The target is an HPr domain-containing protein from Solirubrobacterales, possibly one domain of it: MSNDVPMMCSLSAGDLRVRLAEMADLGRTALQTTRIEPLQAQLRFAAGAGVRDRVDAIVVAEAQCCSFLEMRATAEPDTVVLTIDARAGAEVVLAGLVDAFRGEPPTS

The starting design is an 84-residue minibinder: SREMTETLLKQLLENANKFNEEYILQLPRGVFILLAPYESSEVDNIYDDAVNSLEKAFSDGDEKGIVSIIEDFVSSVRKFLREN

Predicted starting complex, target first:
Amino acid sequence: MSNDVPMMCSLSAGDLRVRLAEMADLGRTALQTTRIEPLQAQLRFAAGAGVRDRVDAIVVAEAQCCSFLEMRATAEPDTVVLTIDARAGAEVVLAGLVDAFRGEPPTS
Amino acid sequence: SREMTETLLKQLLENANKFNEEYILQLPRGVFILLAPYESSEVDNIYDDAVNSLEKAFSDGDEKGIVSIIEDFVSSVRKFLREN
Repeated sequence: MSNDVPMMCSLSAGDLRVRLAEMADLGRTALQTTRIEPLQAQLRFAAGAGVRDRVDAIVVAEAQCCSFLEMRATAEPDTVVLTIDARAGAEVVLAGLVDAFRGEPPTS
Repeated sequence: SREMTETLLKQLLENANKFNEEYILQLPRGVFILLAPYESSEVDNIYDDAVNSLEKAFSDGDEKGIVSIIEDFVSSVRKFLREN
């Protein structure tokens, strides 16, 4: 069994909360629409000061840490589009991540 | 959601004995993402304990330890959800 996985991030709960807080804040500030399929989500953010840079930072951070998801940012007129592709088996993780951008509260 | 969380817990249990390090390390992160809105230090501790233990068990090649850690993680999350 390879131990090269240590290049993969081993985020603490605190590290994850910082990332999730940024996603929720960006979503509250700029998210316009979402389109979600089982293994692909597209999130459209209103273009504005710093929005592209914030989306790009999320893409870079997740590329270092998540093997189940691939993210990319593209520009459209007046929007920044975040596309997230998930590997088979990660459908629920993708849905949960989209909910993080939406700021969805826990339900019981 | 509770349903989504339970789906991930079932996936973890179903895959615990396959010893796919990438898969097993990524699913607890997914569970944390779903539970983070509770803003509970208990959730944080459950997650941190599981990930730290899994990293050590993979490093040690401790296959039975991996299964046990996953079972304990799932039990702890289920208990948390029953109580919250």

The site includes helical target residues such as A13, L16, R17, L20, E62 and V92, and loop residues such as S10, L11 and F68. Three binder helices face it. All structures here are computed, and each effect on binding is a prediction from the modelled interface, not a measurement. Every design mutates the incumbent, the best design so far.

## Positions 11 and 26

The mutations are Q to R at positions 11 and 26. Binder Q11 hydrogen-bonds to the backbone of target G89, while Q26 bonds to the backbone of target C65 and rests on F68. Which direction does predicted binding move?

Downward. R11 keeps its bond and adds a salt bridge to target E91, but R26 loses the C65 bond. The bond alone may not explain the drop, and either arginine could be responsible.

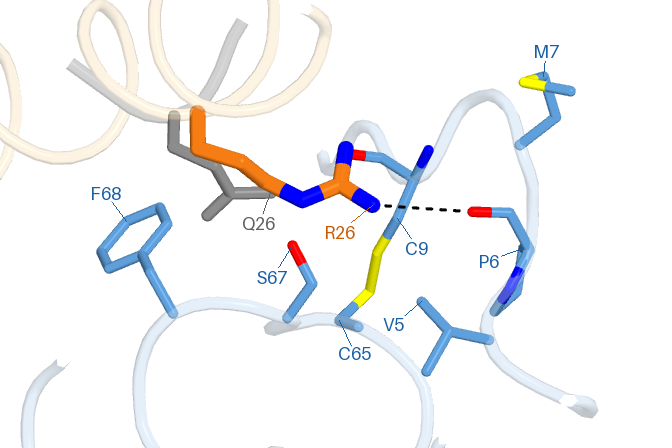
Q to R at position 26 near target C9, C65 and F68, with the old side chain gray, the new one orange and target residues blue. These views use one predicted model apiece and draw its polar contacts as dashes; only those that persist from model to model count as bonds in the text.

## Positions 23 and 30

Next come Y to M at position 23, which lies against target F68, and G to R at position 30, which grazes V93. How should this design rank against the incumbent in predicted binding?

Below it. M23 still meets F68 and R30 pairs with target E62, but binder E22 loses its salt bridge to target R87, and other packing loosens. A long side chain replacing glycine may disturb its neighbours.

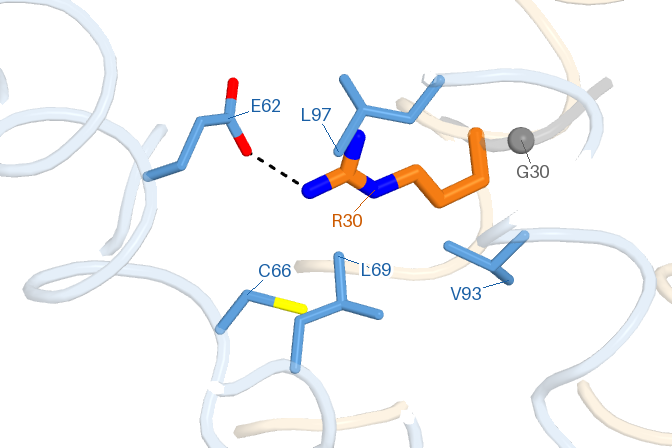
G to R at position 30, with target E62, V93 and L97.

## Positions 21 and 44

This design has E to F at position 21, which has no steady target contact, and D to E at position 44, which touches target A13 and forms a salt bridge with R17. Is it a predicted upgrade or downgrade?

A downgrade. F21 finds no partner. E44 keeps the bridge, but binder F32 and A36 lose contact with R17, suggesting that the longer acid holds that arginine differently.

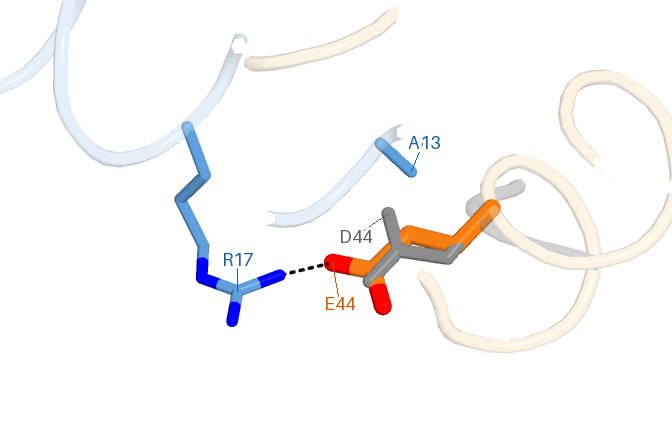
D to E at position 44, with target A13 and R17.

## Positions 8 and 33

Here the mutations are L to N at position 8 and I to Q at position 33. Binder L8 leans on target V92 and V93, and I33 on L20, G96 and L97. Where does predicted binding go?

Nowhere; it stays about flat. N8 leaves the interface, while Q33 retains L20 and G96 and bonds to the V93 backbone. The binder shifts, and fresh contacts may offset the losses.

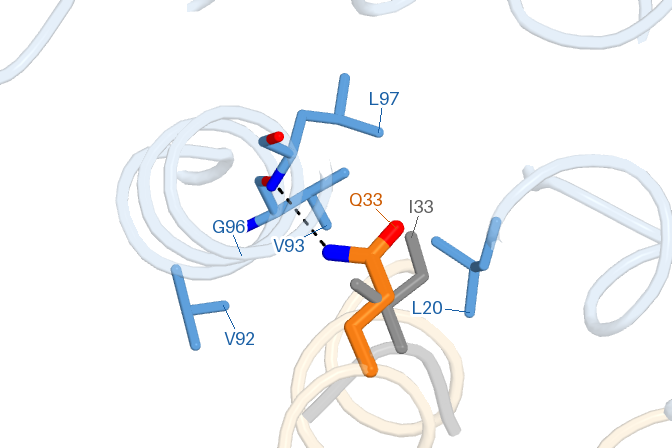
I to Q at position 33, with target L20, V93, G96 and L97.

## Positions 32 and 44

F to K at position 32 accompanies D to E at position 44. Binder F32 nestles among target A13, L16, R17 and L20, and D44 pairs with R17. Where should this design rank in predicted binding?

Far below the incumbent, with no reliable bound arrangement. E44 also appeared in a milder loss, so suspicion falls on lysine, which would bring positive charge to a greasy patch beside R17.

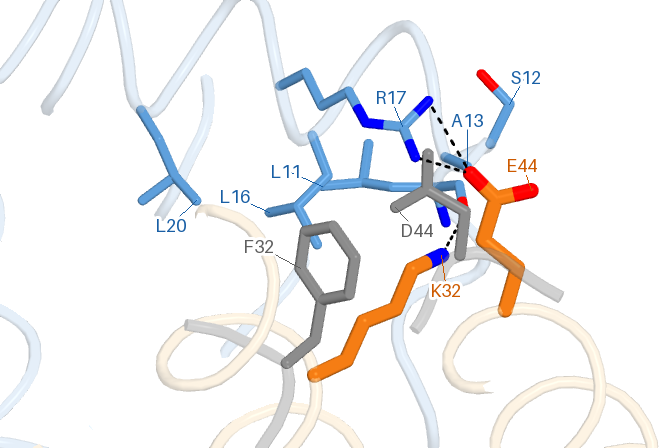
F to K at position 32 and D to E at position 44, with target A13, L16, R17 and L20.

## Positions 23 and 55

Now take Y to I at position 23, against target F68, and E to R at position 55, which hydrogen-bonds to target S10. Is this an upgrade or a downgrade in modelled binding?

Neither; a sideways move. I23 still touches F68 and R55 touches S10 without the bond, while binder E22 loses its bridge to target R87. Neither polar link seems essential.

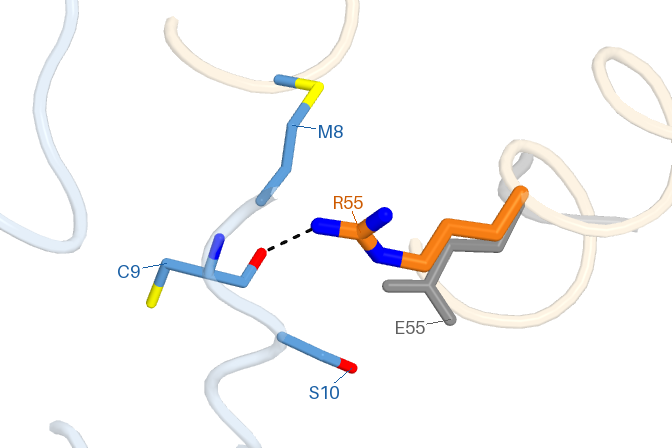
E to R at position 55, with target M8, C9 and S10.

## Positions 7 and 47

The mutations are T to L at position 7, beside target V92, and Y to L at position 47. Binder Y47 covers target S12, A13 and L16 and hydrogen-bonds to the L11 backbone. Which way does predicted binding move?

Downward. L7 only brushes V92, and L47 keeps just A13. Leucine lacks tyrosine's reach and hydroxyl, a plausible cause.

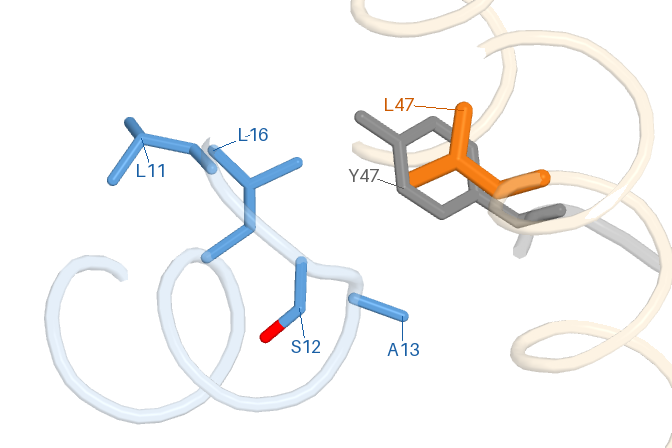
Y to L at position 47, with target L11, S12, A13 and L16.

## Positions 29 and 36

This design carries R to L at position 29 and A to K at position 36. Binder R29 touches target L16, pairs with E62 and bonds to the C65 backbone, though it sits near positive R19. The backbone of binder A36 bonds to target R17. How should it rank in predicted binding?

Below the incumbent. L29 gains greasy contacts but gives up its polar ones, K36 brings like charge close to R17, and the binder shifts. Either change could be costly.

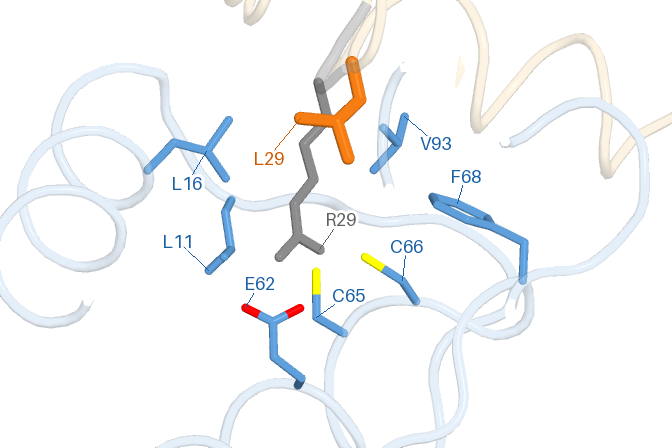
R to L at position 29, with target L16, E62, F68 and V93.

## Positions 8 and 47

Consider L to Y at position 8, against target V92 and V93, with Y to Q at position 47, which spans target L11 to L16. Is the predicted result an upgrade or a downgrade?

A downgrade. Y8 keeps only V92. Q47 bonds to the L11 and A13 backbones but loses S12 and L16, so hydrogen bonds may not replace the ring's coverage.

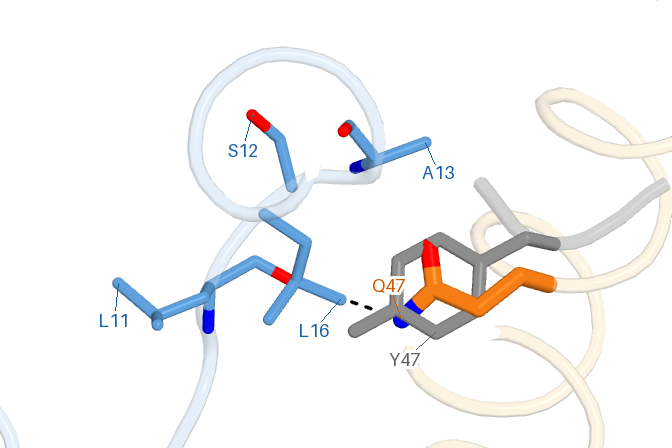
Y to Q at position 47, with target L11, S12, A13 and L16.

## Positions 34 and 58

Next are L to R at position 34, which skims target V92 and G96, and F to I at position 58, which has no steady target contact. Which direction does computed binding take?

Downward. R34 forms a salt bridge with target D99, but the binder shifts and its first helix loses several contacts. I58 stays off the interface, though it could alter the binder's own packing.

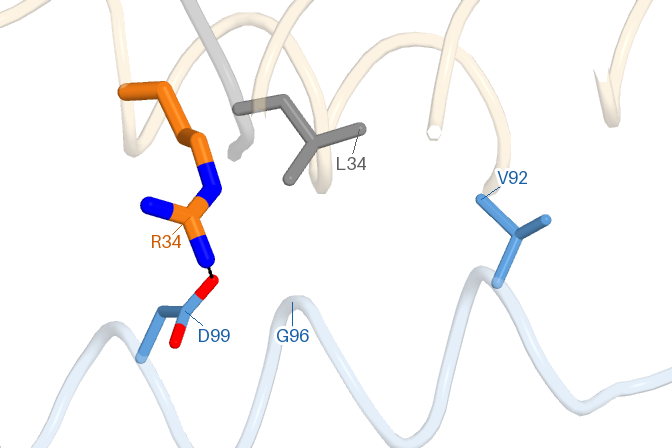
L to R at position 34, with target V92, G96 and D99.

## Positions 36 and 47

A to L at position 36 comes with Y to A at position 47. Binder A36 bonds through its backbone to target R17, and Y47 bonds to L11 and covers the residues just beyond. Where should this design rank in predicted binding?

Far below the incumbent, and no convincing complex emerges. Alanine removes the ring and hydroxyl, while leucine may crowd R17.

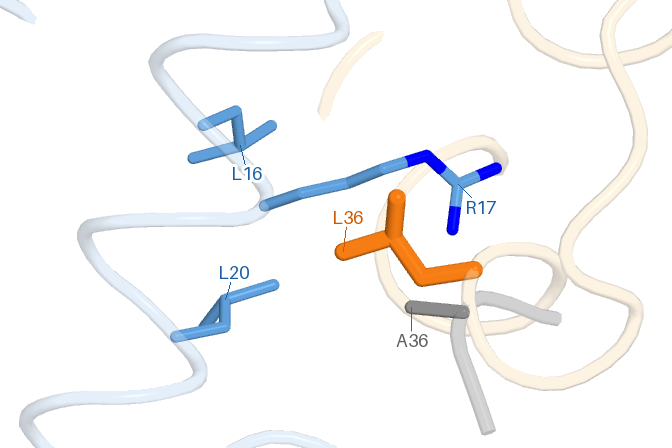
A to L at position 36, with target L16, R17 and L20.

## Positions 4 and 40

The mutations are M to V at position 4, which rests on target V92, and S to Y at loop position 40, which grazes R17. Is modelled binding upgraded or downgraded?

Downgraded. Both new residues keep the same partners, yet binder E22 loses target R87 and binder L27 loses F68. The local contacts do not explain this.

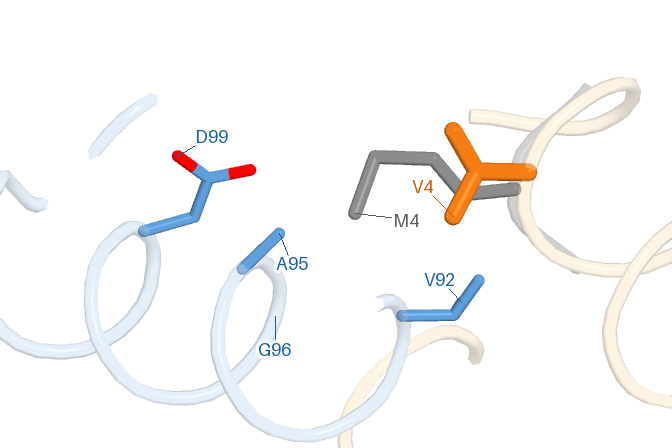
M to V at position 4, with target V92, A95, G96 and D99.

## Positions 21 and 47

Here E to H at position 21, away from the target, joins Y to Q at position 47, the residue covering target L11 to L16. Which way does predicted binding move?

Sharply downward. H21 makes no steady contact, and Q47 touches A13 and L16 with no backbone bond. Losing tyrosine again looks costly, though the contacts do not fully explain the larger drop.

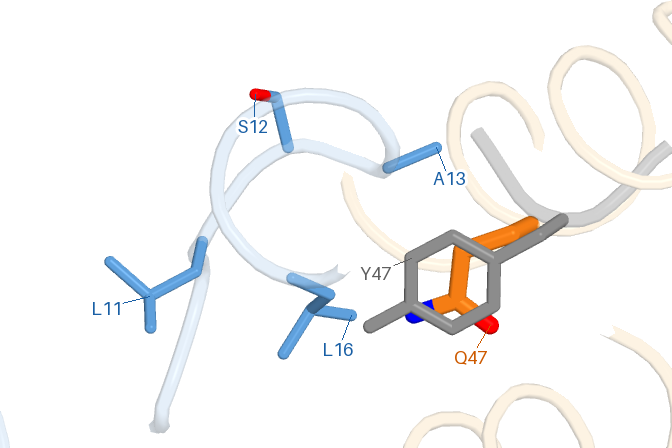
Y to Q at position 47, beside target L11, S12, A13 and L16.

## Positions 8 and 44

This design has L to S at position 8, against target V92 and V93, and D to L at position 44, the partner of target R17. How should it rank in predicted binding?

Far below the incumbent. S8 hardly reaches V92, L44 touches R17 without balancing its charge, and the binder shifts. Since an earlier design tolerated a polar residue at position 8, the lost salt bridge is the likelier cause.

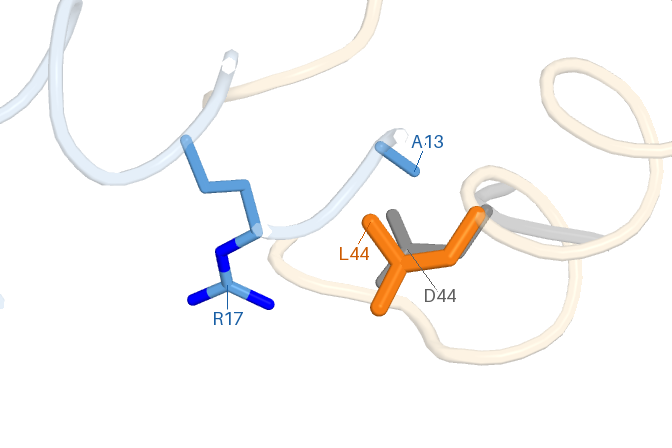
D to L at position 44, with target A13 and R17.

## Positions 2 and 26

Take R to H at position 2, which brushes target S108, and Q to E at position 26, which bonds to the backbone of target C65 and rests on F68. Is this a predicted upgrade or downgrade?

An upgrade, and it becomes the incumbent. H2 has no steady contact, and E26 keeps F68 without the C65 bond. That bond appears dispensable, but the contacts do not explain the gain.

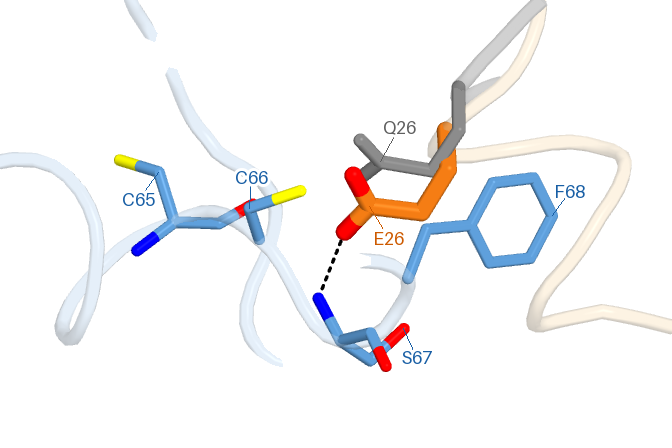
Q to E at position 26, with target C65, C66, S67 and F68.

## Positions 2 and 37

The mutations are H to R at position 2 and P to K at position 37. Neither old residue steadily touches the target in the incumbent. Which direction does predicted binding move?

Downward. R2 finds no partner and K37 only grazes target P105 and P106, while binder E22 and L27 lose target F68. The cause is unclear, and H2 stays.

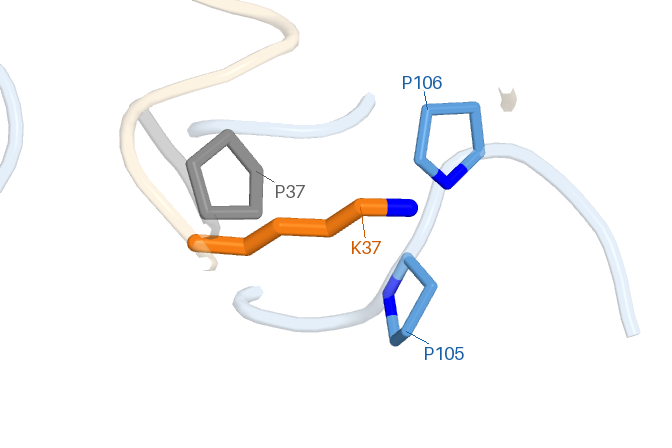
P to K at position 37, with target P105 and P106.

## Positions 26 and 37

Now E to F at position 26, which lies against target F68, accompanies P to K at position 37, which has no steady contact. How should this design rank in predicted binding?

Above the incumbent, so both mutations carry forward. F26 contacts target C66, F68, A90 and V93, while K37 has no steady partner. The ring probably helps by filling a hydrophobic hollow, although its effect is not isolated.

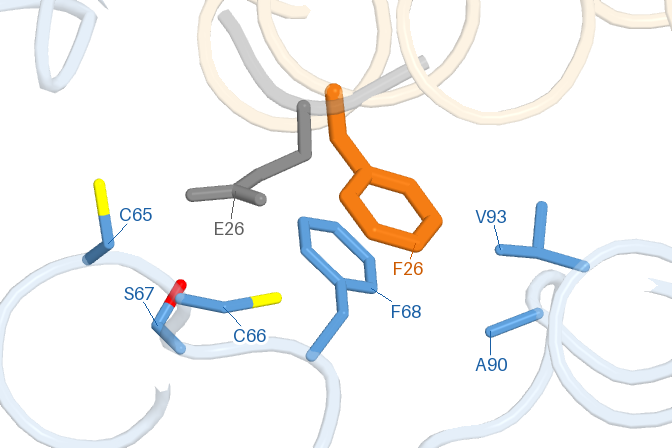
E to F at position 26, with target C66, F68, A90 and V93.

## Positions 48 and 55

This design has D to E at position 48 and E to D at position 55. Binder D48 bonds to the backbone of target A13, while E55 touches M8 and bonds to S10. Is it an upgrade or a downgrade in predicted binding?

Neither, and the incumbent stays. E48 adds target S12, which binder Y47 loses, and D55 gives up M8. Both hydrogen bonds survive, perhaps explaining the level result.

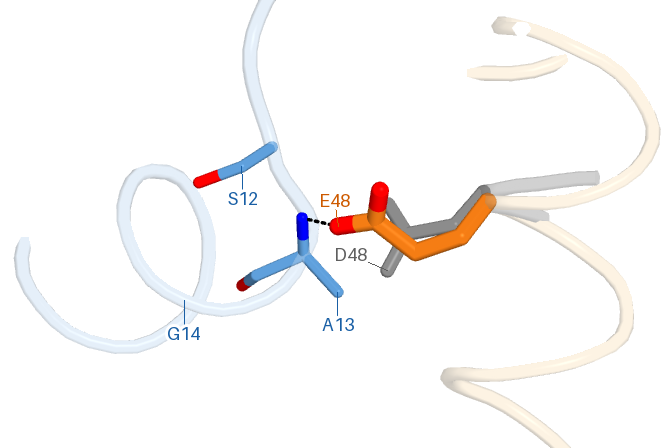
D to E at position 48, with target S12, A13 and G14.

## What the target wants

The best design overall carries H2, F26 and K37, and is predicted to bind better than the start, with a confidently modelled interface: SHEMTETLLKQLLENANKFNEEYILFLPRGVFILLAKYESSEVDNIYDDAVNSLEKAFSDGDEKGIVSIIEDFVSSVRKFLREN

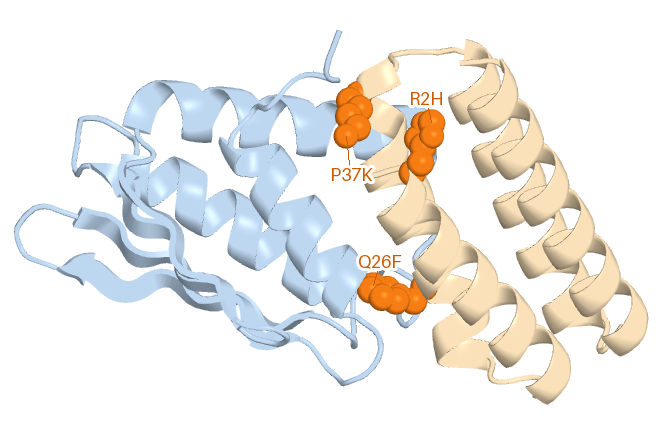
The final complex, with the target pale blue, the binder pale orange and side chains that differ from the start as orange spheres.

Because mutations came in pairs, individual preferences remain inferences. The predictions favor three aromatic anchors on the binder: F26 against target F68 and V93, F32 among target A13, L16 and L20, and Y47 lying over the same helix while bonding to the L11 backbone. Every design replacing Y47 fares worse.

They also favor keeping the short acid D44 opposite target R17, a small residue at binder position 36, and R29 paired with target E62. Binder positions 8, 23, 33, 48 and 55 tolerate some substitutions without a predicted gain.

The predictions argue against positive charge at binder positions 32 and 36, near target R17, and against adding arginine merely to gain a salt bridge. The designs that do so at positions 11, 30 and 34 all rank lower.